# Fitting a minibinder to a ricin B lectin domain

The surface this binder covers is mostly loops, rich in aromatic side chains and dotted with acidic ones, with a few strand residues alongside. It belongs to a ricin B lectin domain-containing protein from Hypocreales, and the 64-residue minibinder lays two helices across it. Every structure and outcome here is a prediction, and none rests on a binding measurement.

Target sequence: MRDIDAVHDAETVTPESTTGGIMTPITESSRVAASVVEWLSSNTDETWNAEPEANQIFLIIDKSSGRGLTCHNGEVRLEARTNIGRNWQWRCVEKDGFFGFQNVAEGGFLGHDFWWHICAREKHHLGWECISVDRRPGGGYWMKLLHWWTYWQLSARTDHNGLFAERHNGTLWEFVRVDAN

Starting binder: NELIEFLRRRLRLAENFADQATRYYEAAVRSGDEERAREVREFMDRLAGRQREYQAMYARARAQ

Each variant is built on the current lead, the best design so far, and compared with it. All mutations are in the binder.

## F17->L

F17, on helix 1, rests against the target's G127, W128, L146 and W148. With leucine there, the modelled interface deteriorates. L17 keeps the other contacts but loses L146, suggesting that it takes a larger side chain to span this hydrophobic patch.

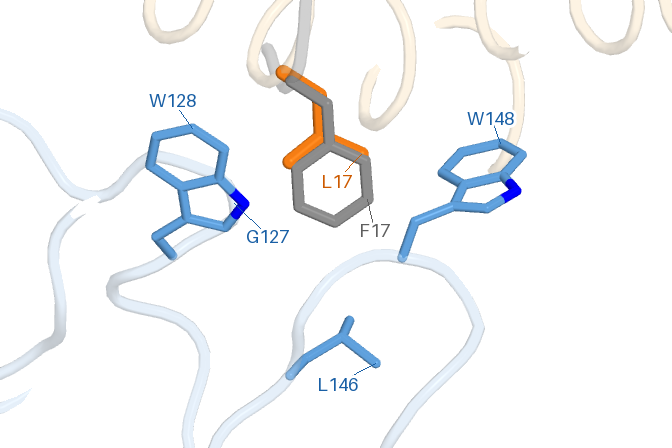
F17->L near the target's G127, W128, L146 and W148, with the old side chain gray, the new one orange and target residues blue. In every panel, a dashed line is a polar contact in that particular model; the text goes by what most predictions agree on, which may be fewer bonds.

## R46->K

R46, on helix 2, has no lasting contact with the target. Swapping it for lysine leaves the modelled interface about as good as before. The binder's pose shifts, but K46 keeps the charge and finds no partner either.

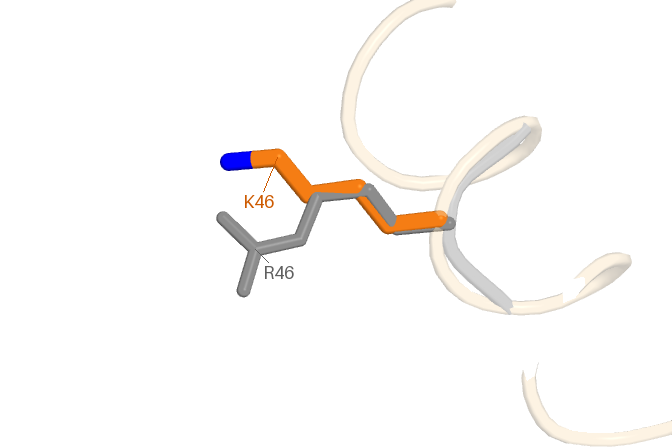
R46->K, with the old binder overlaid on the new pose and no target residue near enough to draw.

## N16->G and E39->K

N16 on helix 1 touches the target's L126, while E39 on helix 2 hydrogen-bonds to its W115. The pair makes the modelled interface deteriorate. G16 loses its contact, and K39 leans on W115 without the bond. Glycine may also loosen the helix, but either mutation could be responsible.

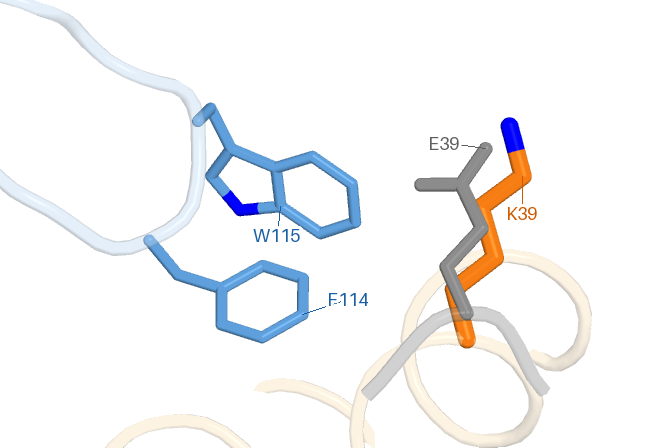
E39->K beside the target's F114 and W115.

## A14->M

A14, on helix 1, makes no regular contact with the target. The modelled interface holds level with methionine. M14 reaches the target's W149, but this flexible side chain apparently adds too little, and the starting design remains the lead.

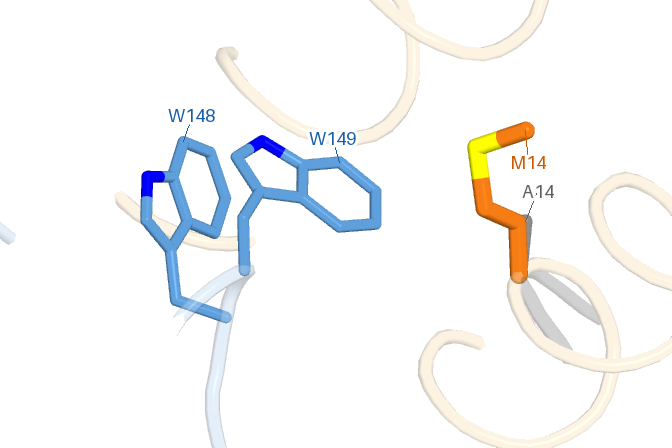
A14->M beside the target's W148 and W149.

## Q20->F and E39->Y

Q20, on helix 1, lies against the target's L126 and W128 and hydrogen-bonds to E129 and the backbone of G127 and W128. E39 bonds to the target's W115. Here the modelled interface deteriorates sharply, and the binder cannot be placed reliably. Phenylalanine cannot make glutamine's hydrogen bonds, a plausible cause, though Y39 may contribute.

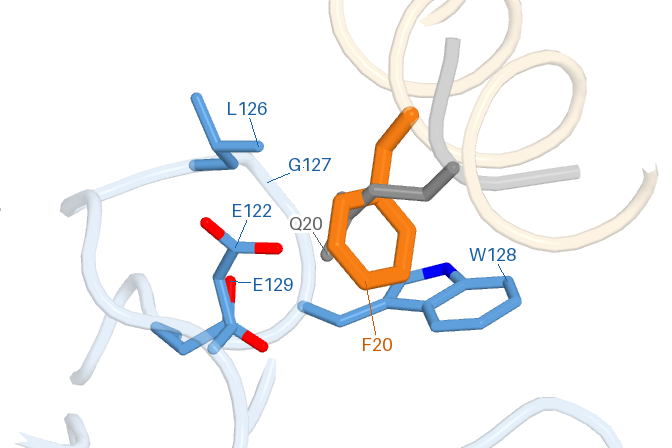
Q20->F among the target's E122, L126, G127, W128 and E129.

## E39->Q

This time E39, hydrogen-bonded to the target's W115, changes alone. There is no real difference in the modelled interface. Q39 keeps the bond, so the negative charge seems dispensable.

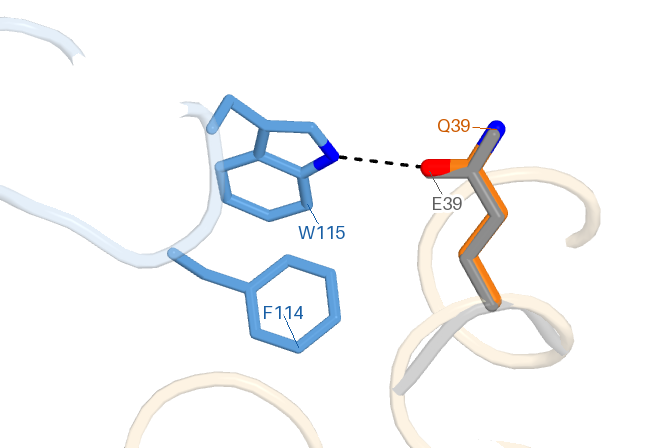
E39->Q near the target's F114 and W115, with the old binder overlaid on the new pose.

## F43->Q

F43, on helix 2, nestles among the target's F114, W128, H147 and W148. The modelled interface comes out roughly unchanged. Q43 still touches F114 and W148, and hydrogen-bonds to the latter. The pose shifts, bringing the binder's A14 and L47 onto the target's W149, while E39 loses its bond to W115 and R50 leaves W148. Gains and losses may simply cancel.

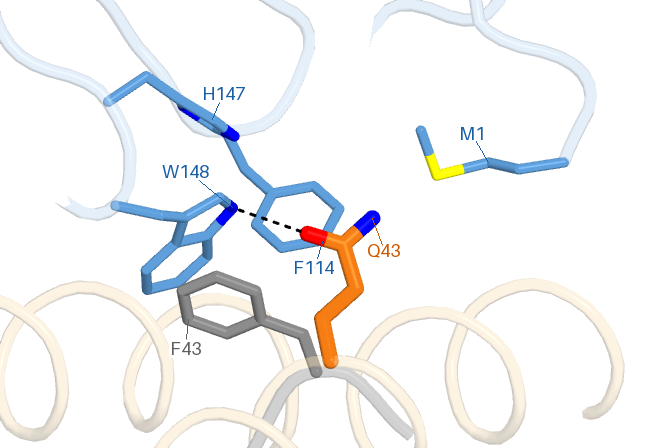
F43->Q with the target's M1, F114, H147 and W148, the old binder overlaid on the new pose.

## Q20->E and R46->E

Q20 hydrogen-bonds to the target's E129 and loop backbone, whereas R46 has no steady partner. With both as glutamate, the modelled interface neither improves nor deteriorates appreciably. E20 loses the E129 bond and sits near like charges on the target's E122 and E129, yet keeps its packing and backbone bonds, which probably matter more. E46 stays free, and the binder's A21 gains contact with the target's W128.

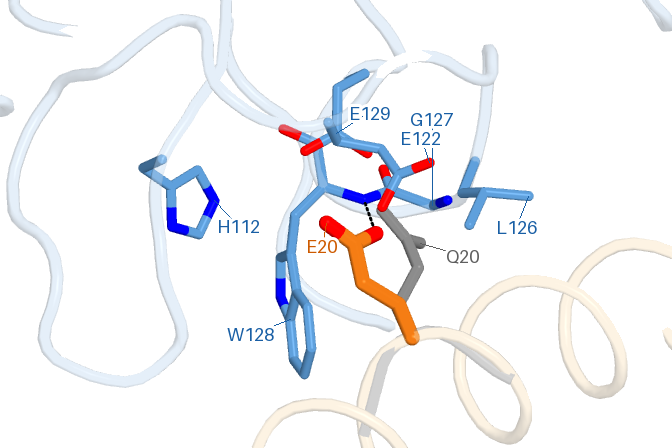
Q20->E with the target's H112, E122, L126, G127, W128 and E129, the old binder overlaid on the new pose.

## Q20->T and R36->I

Q20, bonded to the target's G127, W128 and E129, changes alongside R36, which lies on the target's W115 from helix 2. A severe deterioration of the modelled interface follows, with no trustworthy pose. Threonine is polar but probably too short to reach the loop backbone as glutamine and glutamate do. The part played by I36 is unknown.

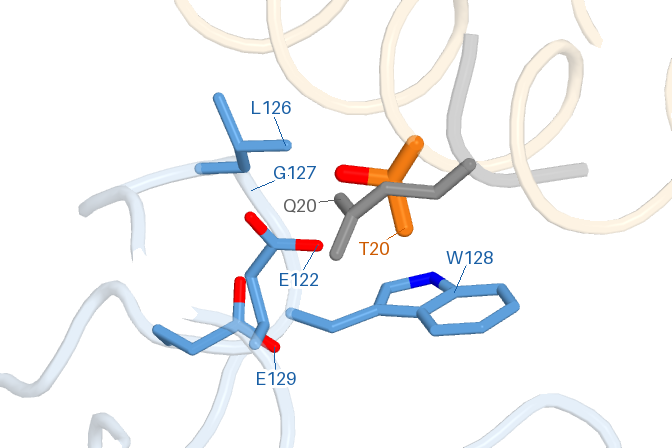
Q20->T among the target's E122, L126, G127, W128 and E129.

## L47->V

L47, on helix 2, presses against the target's W148. Valine makes little difference to the modelled interface. V47 still meets W148, so a smaller hydrophobic side chain appears sufficient.

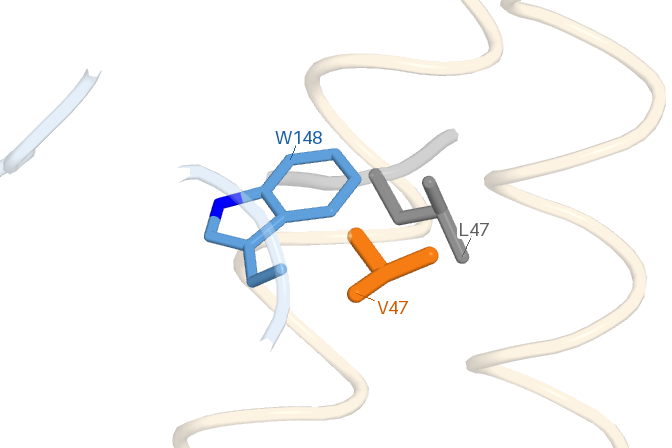
L47->V beside the target's W148.

## A14->I and R50->E

In the lead, still the starting design, A14 has no steady partner and R50 on helix 2 lies across the target's W148 and W149. The modelled interface improves, and this variant becomes the current lead. I14 touches W149, while E50 keeps only W148. Isoleucine may fit the indole ring snugly, but M14 reached it without benefit, and neither new mutation is tested alone.

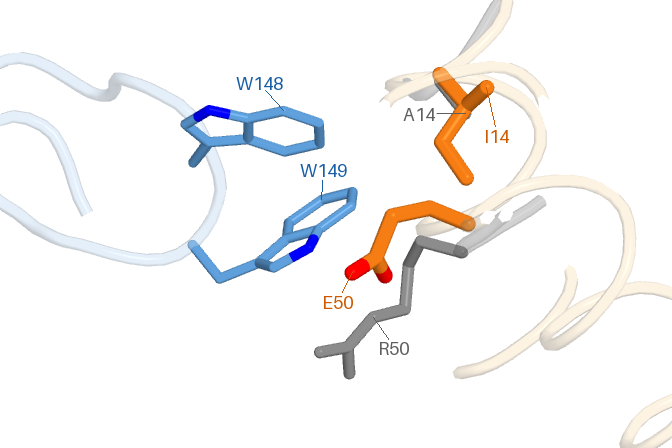
R50->E and A14->I beside the target's W148 and W149.

## F17->Y and E39->W

In the current lead, F17 contacts the target's G127, W128, L146, W148 and W149, and E39 bonds to its W115. These mutations cause the modelled interface to deteriorate badly. Y17 retains only G127 and W128, and W39 touches W115 without a hydrogen bond. Tyrosine's hydroxyl may suit the hydrophobic patch poorly, though the bulk of W39 could also hurt.

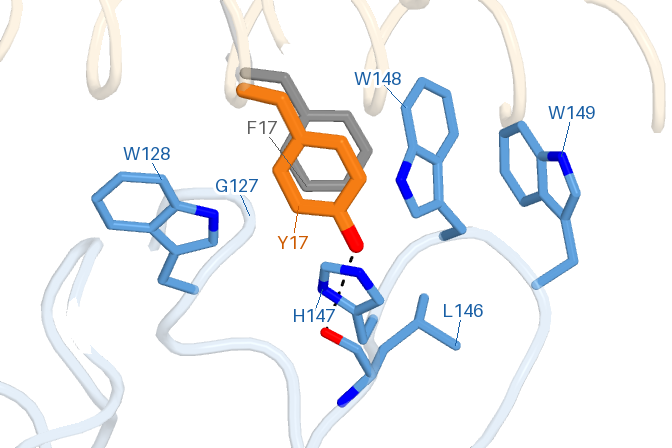
F17->Y among the target's G127, W128, L146, H147, W148 and W149.

## Y24->E

Y24, on helix 1, spreads over the target's D113, F114, W115 and W128. Replacing it improves the modelled interface, and E24 joins I14 and E50 in the lead. E24 touches only F114, but the pose shifts, and the binder's R10, L13 and I14 move from the target's W149 to W148. Removing the ring perhaps lets the helix settle better.

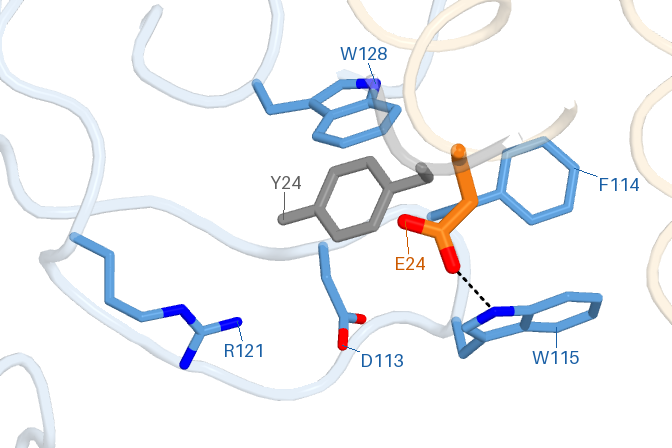
Y24->E with the target's D113, F114, W115, R121 and W128.

## R8->E and D45->R

Neither R8 on helix 1 nor D45 on helix 2 steadily touches the target. When both charges are reversed, the modelled interface deteriorates. The new residues make no contact either, but the binder's R10, L13 and I14 return from the target's W148 to W149. Direct contacts do not explain this, and the variant is dropped.

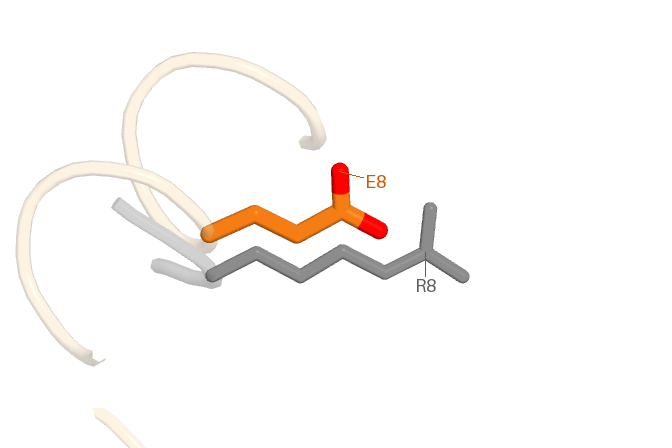
R8->E, with no target residue near enough to draw.

## Y54->E and M57->E

On helix 2, Y54 rests on the target's W148, while M57 has no regular partner. Glutamates at both positions make the modelled interface deteriorate. Neither engages the target, and the binder's R10 and L13 also leave W148, as L13 moves to W149 and F43 trades W149 for W148. Losing the tyrosine ring is a likely cause, although E57 may share the blame.

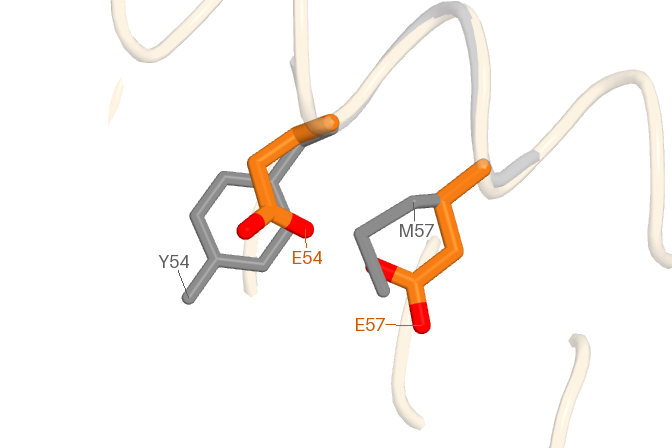
Y54->E and M57->E, with the old binder overlaid on the new pose and no target residue near enough to draw.

## A21->M and E50->P

A21, on helix 1, only grazes the target's W128. E50 now hydrogen-bonds to the target's W148 and W149 and lies against the latter. The modelled interface deteriorates steeply. M21 reaches F114, W128 and W148, while P50 touches W149 without the bonds. The binder's R10 and L13 leave W148, and L13 also loses F98. Proline may distort helix 2, methionine may crowd the interface, or both.

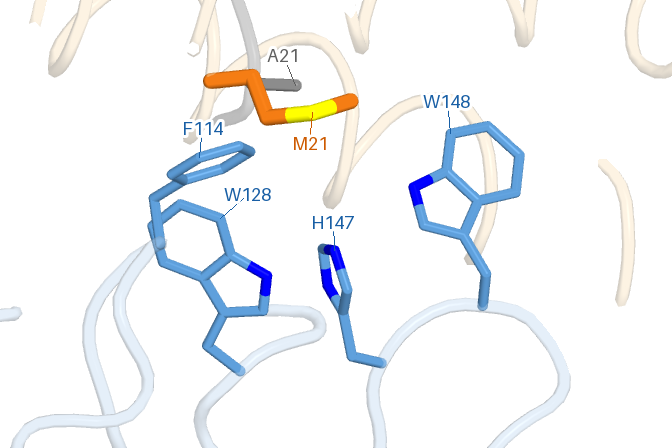
A21->M among the target's F114, W128, H147 and W148.

## The resulting design

The best design carries A14->I, Y24->E and R50->E. Its modelled interface is confidently predicted and greatly improved over the start.

Final binder: NELIEFLRRRLRLIENFADQATREYEAAVRSGDEERAREVREFMDRLAGEQREYQAMYARARAQ

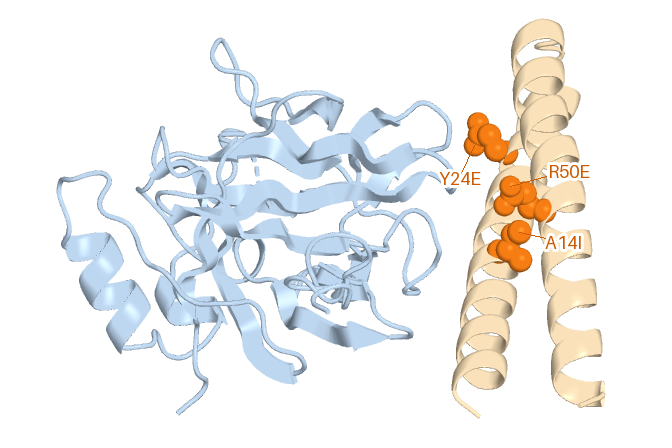
The final complex, with the target pale blue, the binder pale orange and side chains that differ from the start as orange spheres.

## What this target wants

The predictions favor phenylalanine at binder position 17, spanning the target's W128, L146 and W148. At position 20 they favor a long polar side chain that can hydrogen-bond to the backbone of the target's G127 and W128.

Around the target's W148 and W149, the preferred design places L13, I14, F43, L47 and Y54, with E50 supplying hydrogen bonds. The binder's R36 and V40 cover the target's W115, while R12 and R23 form salt bridges to its D96 and E122, though none of these is tested alone. Glutamate beats tyrosine at position 24 despite touching less. Q39, Q43, K46 and V47 are each tolerated in the starting design.

The predictions argue against leucine at 17. Less certainly, since these came in pairs, they disfavor tyrosine at 17, phenylalanine or threonine at 20, aromatics at 39, glycine or proline within the helices, and removing Y54. Even charge reversals away from the interface call for caution.